The target is a dinitrogenase iron-molybdenum cofactor biosynthesis domain-containing protein from Clostridia.

Target sequence: MKIAISSLDCGLDSKIDPRFGRAKFIVCYDSNTTDIECIDNSKNYNAVQGAGIKTAELVVQKNCDIVISGYLGPKAFNALNNANVKCYQKDSGTIAEAISEYEAGALSESTQANAKGHW

Starting nanobody, numbered sequentially along the chain: QVQLVESGGGLVQAGGSLRLSCAASGRLSSILTDGWFRQAPGKERESVAAILVSRDSLHYADSVKGRFTISRDNSKNTVYLQMNSLKPEDTAVYYCAALLLDERNGGYLKRYWGQGTQVTVSS

This is the structural model for those sequences.
């Protein structure tokens, strides 16, 4: 299973960036191999429009099964949902904490967008 | 290295109680979660209860809320699961688990599992 997390930096001790489309980095964790890939999202971070959709496309290209983030705009959420990528809510803490809480069943699955999309 | 050893499983009648213990050796660093999982025949392993260390809080599966209590004795490096009002659907192999952040080589998550202890609840 591959878990994508919007992040301020590249480490497991890095803080979650709660804004999915405007995160500088997307951290992809593979729970089977324990491999970590840190993806530079700065082009989408700086985008005038469409940051959320472009970030969602990046996550889909990496074959991630789920996303953990704090806020997803409607277009990003719909893109992830259409690609069968489940979304879970966490708006603070570290990347390692997000993974641990997801695996404990402590994160709520998002069933709709929860951001206006201008972040 | 961390090793986890469960004890306390067994056969019990519906409505009864059991207390599971998970003794840890070698645990000295960044624990993210301690917890209990279970796997019933023909089902996927599921989380039952967890201690979320960074949030200093507990999480329970809906199916066990109000009946099960997780706790930790730090002086003994032991995590407990008190199971009350047991039902036949609680029958499973119970595993204790710990997830640690290992900071070596740029950091990675390390999962440790016990060998499992059988809990059987008869009607």

Every structure and binding effect described here is a computational prediction, not a measurement.

Which way does binding move when the nanobody takes p.Leu32His and p.Arg111His? It is predicted to deteriorate sharply. Originally, Leu32 in CDR1 rests against Ala96 and Ser100 on a target helix, while Arg111 in CDR3 forms a salt bridge with target Glu103. The double mutant cannot be placed reliably, and neither histidine can be blamed alone.

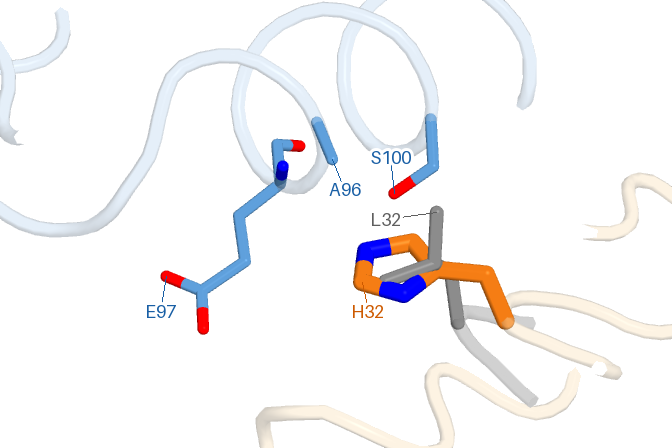
p.Leu32His near target Ala96, Glu97 and Ser100, with the old side chain gray, the new one orange and target residues blue. Throughout, dashed lines are the polar contacts of just the one model drawn; some don't hold up in repeat predictions, and the text doesn't count them.

Is p.Leu32Phe tolerated without loss of affinity? No, much of the predicted affinity is lost, and no dependable binding arrangement emerges. Phenylalanine is hydrophobic too, so the spot beside target Ala96 and Ser100 probably selects for size and shape.

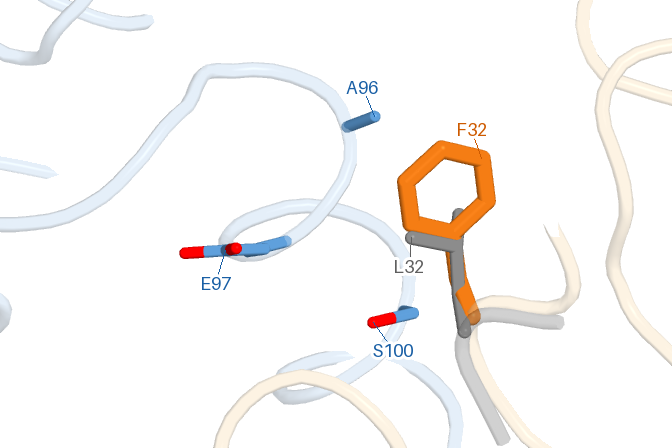
p.Leu32Phe beside target Ala96, Glu97 and Ser100.

Would p.Leu32Asn with p.Leu99Ala make a poorer binder? Yes, a far poorer one in the prediction, with no clear placement. Both leucines touch target Ser100, and making one polar while shortening the other plausibly strips away packing against the helix.

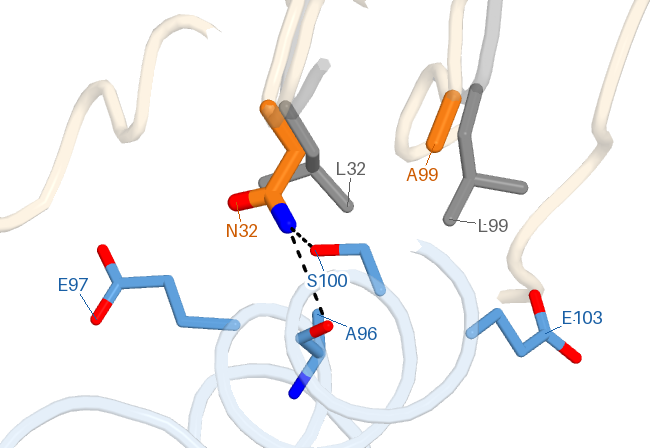
p.Leu32Asn and p.Leu99Ala near target Ala96, Ser100 and Glu103.

After p.Leu99Phe and p.Gly107Asn, how well does the nanobody bind? Probably better, the prediction says, and this becomes the best design so far. In CDR3, Leu99 reaches only target Ser100, whereas the phenylalanine also covers Glu103 and Ala104. Binder position 107 just grazes target Leu12 either way. Among other shifts, binder Thr33 gains a hydrogen bond to target Ser100. The broad ring is the likelier contributor, though this round does not isolate it.

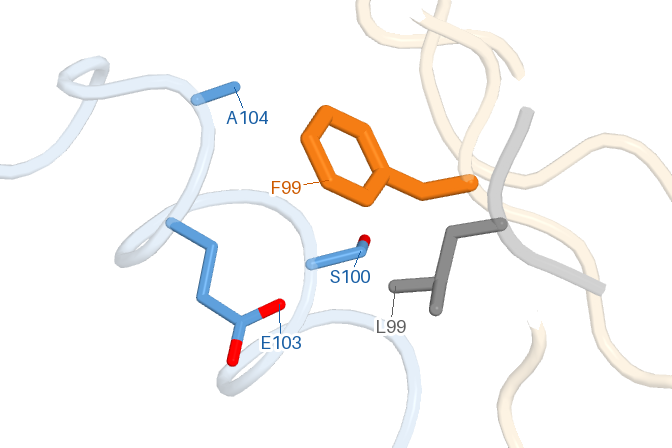
p.Leu99Phe with target Ser100, Glu103 and Ala104.

Where does p.Ser54Gly land relative to the best design so far? On par in predicted binding, so it is not kept. Ser54 in CDR2 hydrogen-bonds to target Glu97, which glycine hardly reaches, suggesting that this bond contributes little.

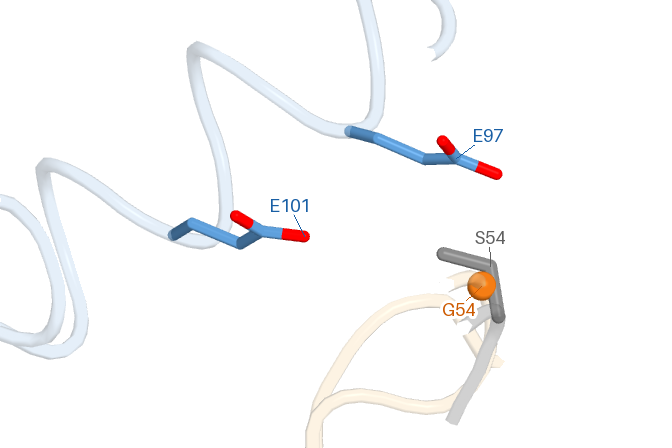
p.Ser54Gly near target Glu97 and Glu101.

In which direction do p.Thr33Ser and p.Ser54His push binding? Downward, as modelled. Ser33 preserves the hydrogen bond to target Ser100, and His54 switches its hydrogen bond from target Glu97 to Glu101. However, binder Phe37 and Phe99 both lose target Ala104, which may outweigh the contacts gained.

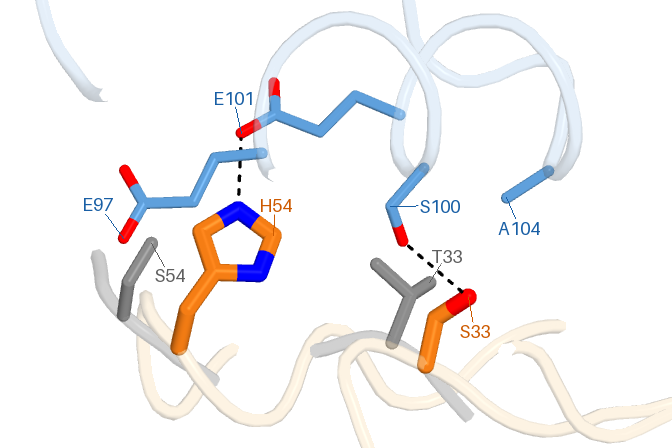
p.Ser54His and p.Thr33Ser with target Glu97, Ser100, Glu101 and Ala104.

Can the binder take p.Arg111Leu without losing affinity? No, predicted affinity falls. Arginine makes a salt bridge to target Glu103 and a hydrogen bond to target Tyr29. The shorter, uncharged leucine can make neither and finds no lasting contact, which likely explains the drop.

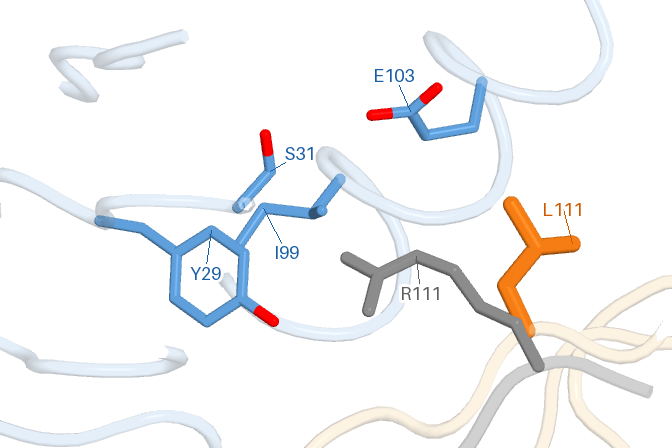
p.Arg111Leu near target Tyr29, Ile99 and Glu103.

Suppose p.Leu32Asp were present: would binding suffer? Yes, severely, according to the prediction, which finds no trustworthy pose. Aspartate puts a negative charge where leucine covers target Ala96 and Ser100, near the target's acidic Glu97. Lost packing and repulsion could both contribute.

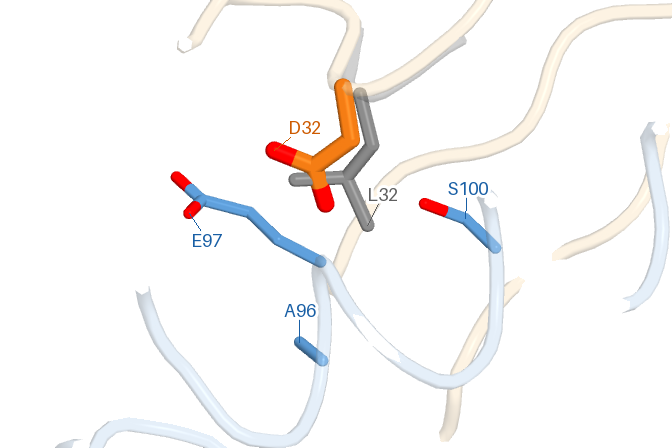
p.Leu32Asp beside target Ala96, Glu97 and Ser100.

How well does the nanobody bind after p.His59Leu and p.Phe99Tyr? It is expected to bind far less well. Leu59 still meets target Ala106 but cannot replace histidine's hydrogen bond to the backbone of target Gly105. Tyr99 trades target Ala104 for Ile99, and binder Thr33 loses its hydrogen bond to target Ser100. The missing bonds may matter, but either mutation could be responsible.

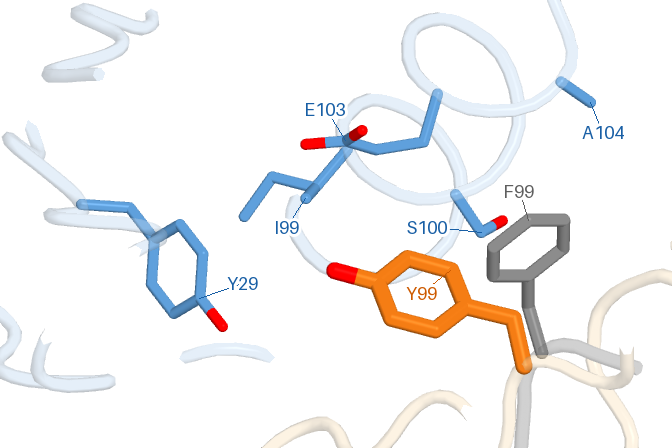
p.Phe99Tyr with target Ile99, Ser100, Glu103 and Ala104.

Where does p.Gly106Arg stand against the best design so far? Above it in predicted binding, so it is carried forward. This CDR3 glycine has no stable partner, while arginine reaches Asp13 in a target loop and forms a salt bridge. Neighbouring binder Asn107 now hydrogen-bonds to the backbone of target Leu12 and touches target Ile36. This foothold beyond the helix seems to outweigh some lost packing by binder Phe99 and Leu109.

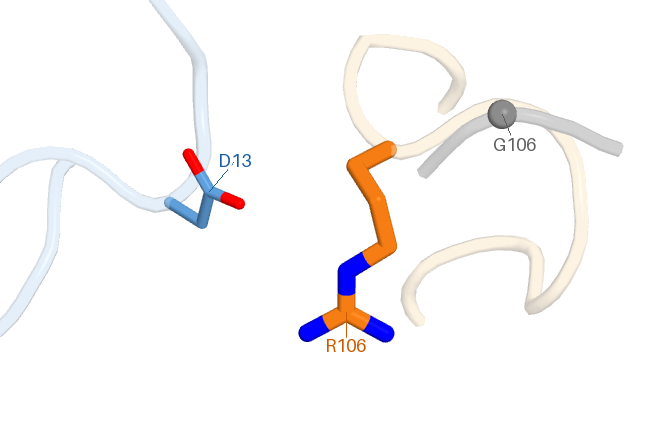
p.Gly106Arg and target Asp13, with the old binder laid onto the new pose.

What happens to binding with p.Leu32Thr, p.Ala50Phe, p.Phe99Ile and p.Arg111Lys? Computed binding deteriorates greatly, leaving the pose uncertain. The mutations alter three side chains that hold target Ala96, Ser100 and Glu103, and add bulk near target Ala104. Their effects cannot be separated.

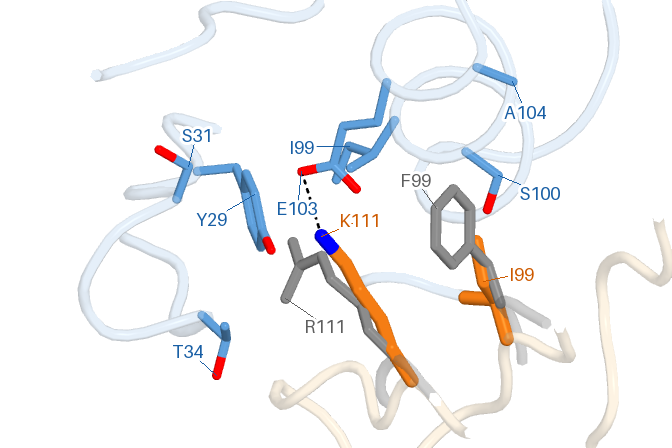
p.Arg111Lys and p.Phe99Ile near target Tyr29, Ser100 and Glu103.

Are p.Leu32Val and p.Ser54Arg tolerated? No, some predicted affinity is lost. Valine keeps target Ala96 but exchanges Ser100 for Glu97. Arg54 lies against target Glu97 without serine's hydrogen bond or a new salt bridge, and binder Arg55 loses its bridge to target Glu101. Placing opposite charges close together does not guarantee that they pair.

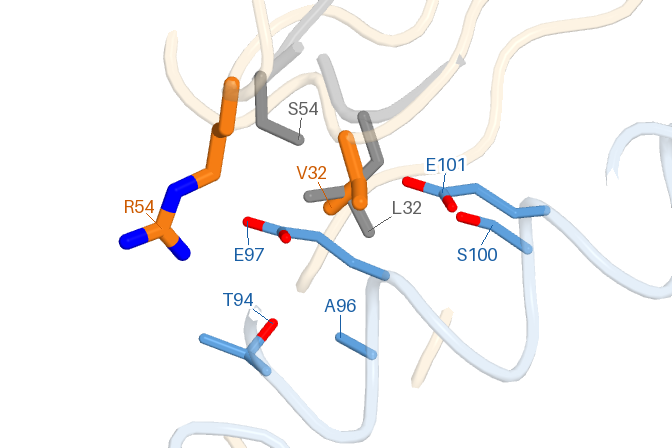
p.Leu32Val and p.Ser54Arg near target Ala96, Glu97, Ser100 and Glu101.

Suppose the design carried p.Leu52Val, p.Phe99Tyr, p.Tyr108Arg and p.Lys110Leu: would it be a poorer binder? No, it is predicted to be a better one, and all four mutations are kept. Val52 retains target Glu101 but releases Ala106, and Tyr99 covers target Ser100 and Glu103 as phenylalanine does. Arg108 gives up tyrosine's contact with target Thr34, while binder position 110 has no steady partner before or after.

Elsewhere, binder Ala50 settles against target Ala104 and binder His59 bonds to the backbone of target Ala106, though other hydrogen bonds disappear. The contacts do not clearly explain the gain, but tyrosine at 99 is evidently acceptable in this setting.

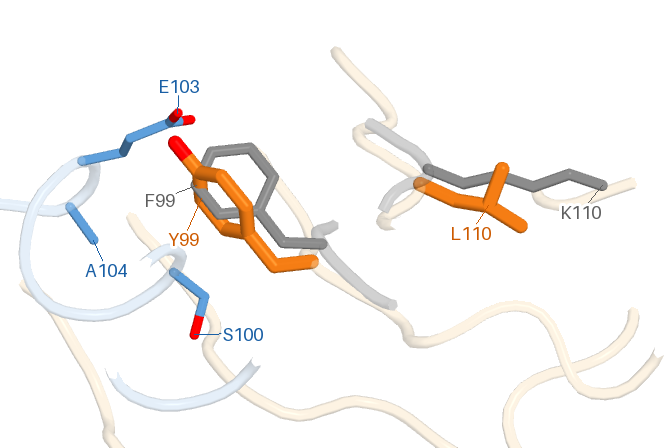
p.Phe99Tyr and p.Lys110Leu with target Ser100, Glu103 and Ala104.

After p.Val52Asn, p.Leu101Val, p.Arg106Lys and p.Asn107Tyr, how well does it bind? Probably much less well, by the prediction. Asn52 lets go of target Glu101, and Val101 only brushes target Leu12 and Ala96, where leucine sits snugly. Lys106 keeps the charge but loses the salt bridge to target Asp13, and Tyr107 loses the backbone bond to target Leu12. A loosened grip on the target loop is one plausible cause.

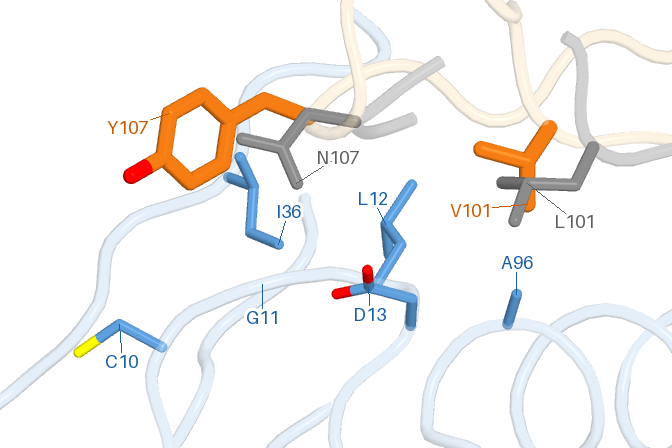
p.Asn107Tyr and p.Leu101Val near target Gly11, Leu12, Asp13, Ile36 and Ala96.

Where do p.Val52Tyr and p.Arg106Glu leave the nanobody? Far below the best design so far in predicted binding, without a reliable pose. Glutamate may repel target Asp13, arginine's former partner, and tyrosine may crowd the spot where valine meets target Glu101.

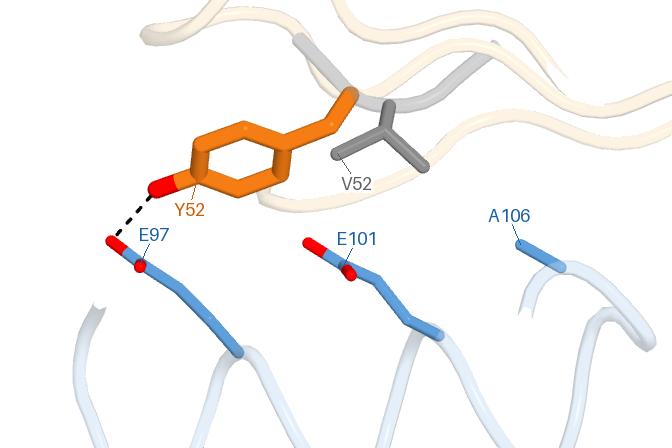
p.Val52Tyr near target Glu97, Glu101 and Ala106.

Do p.Thr33Ala and p.Tyr99Phe move binding up or down? Neither, as computed, so the pair is not adopted. Ala33 loses the hydrogen bond to target Ser100, and the ring at 99 shifts from target Ser100 to Ala104 while keeping Glu103. Regained contacts, including binder Leu32 against target Ser100, may compensate.

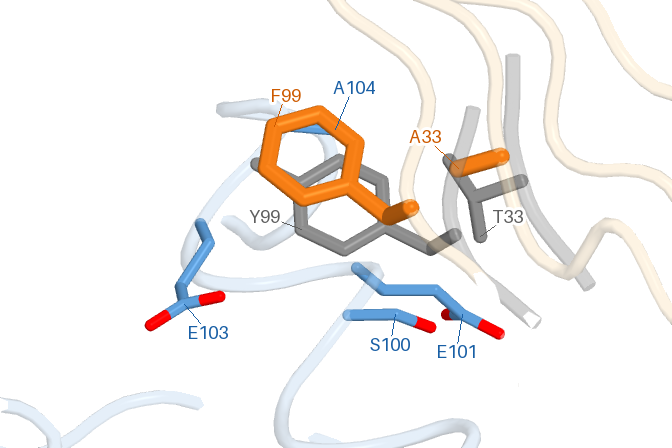
p.Tyr99Phe and p.Thr33Ala with target Ser100, Glu103 and Ala104.

Does affinity survive p.Leu32Phe, p.Ser54Asn, p.Leu109Tyr and p.Arg111Tyr? No, predicted affinity drops steeply, and the placement becomes unreliable. Phe32 is already damaging alone in an earlier round. Here Tyr111 also removes the charge facing target Glu103, and Tyr109 adds bulk where leucine meets target Ile99.

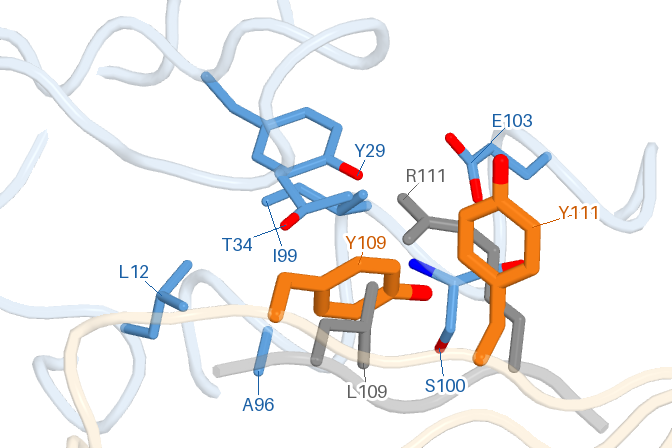
p.Leu109Tyr and p.Arg111Tyr near target Tyr29, Ile99 and Glu103.

Would p.Val53Ile make a poorer binder? No, it is predicted to be about as good as before, and valine stays. Neither side chain at this CDR2 position engages the target consistently, which fits the lack of change.

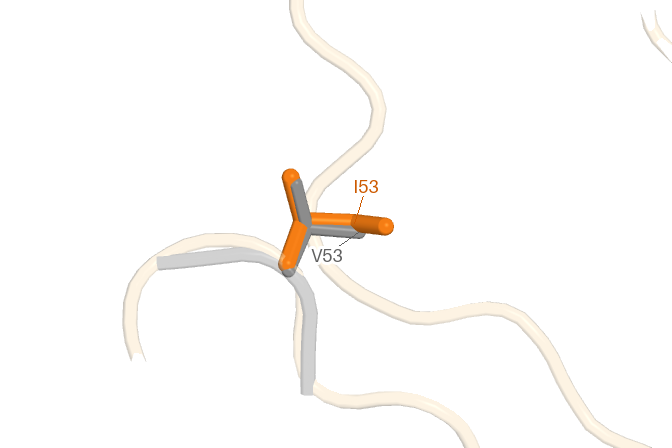
p.Val53Ile, with no target residue close enough to be drawn.

The best design overall carries p.Leu52Val, p.Leu99Tyr, p.Gly106Arg, p.Gly107Asn, p.Tyr108Arg and p.Lys110Leu. It is predicted to bind far better than the starting nanobody, with a confidently modelled interface.

Final sequence: QVQLVESGGGLVQAGGSLRLSCAASGRLSSILTDGWFRQAPGKERESVAAIVVSRDSLHYADSVKGRFTISRDNSKNTVYLQMNSLKPEDTAVYYCAAYLLDERNRNRLLRYWGQGTQVTVSS

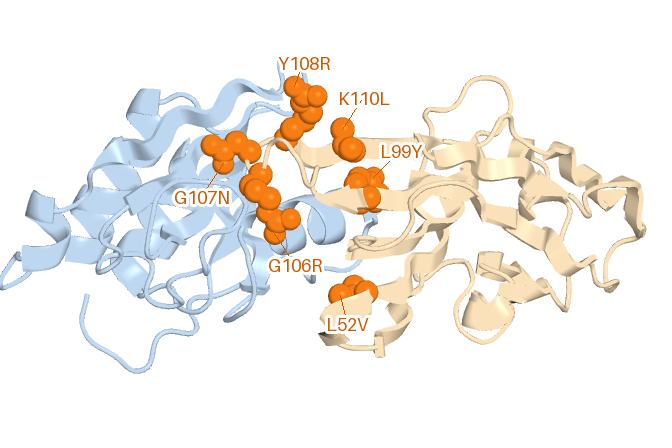
The final complex, with the target pale blue, the binder pale orange and side chains that differ from the start as orange spheres.

So what does this target want? Along its helix, the predictions favor leucine at binder position 32 against target Ala96, an aromatic ring at 99 over target Ser100 and Glu103, and arginine at 111 to pair with target Glu103 and Tyr29. At the target loop, they favor arginine at binder position 106 facing Asp13, apparently supported by binder Leu101 and Asn107 at target Leu12. Binder His59, with its backbone hydrogen bond, and a modest aliphatic residue at 52 also look worth keeping, though that evidence comes from combined mutations.

Binder positions 53 and 54 each accept a small change. The predictions disfavor aromatic, polar or charged replacements for binder Leu32 and the loss of either key arginine, and none of the combinations that put a larger residue at 54 fares well.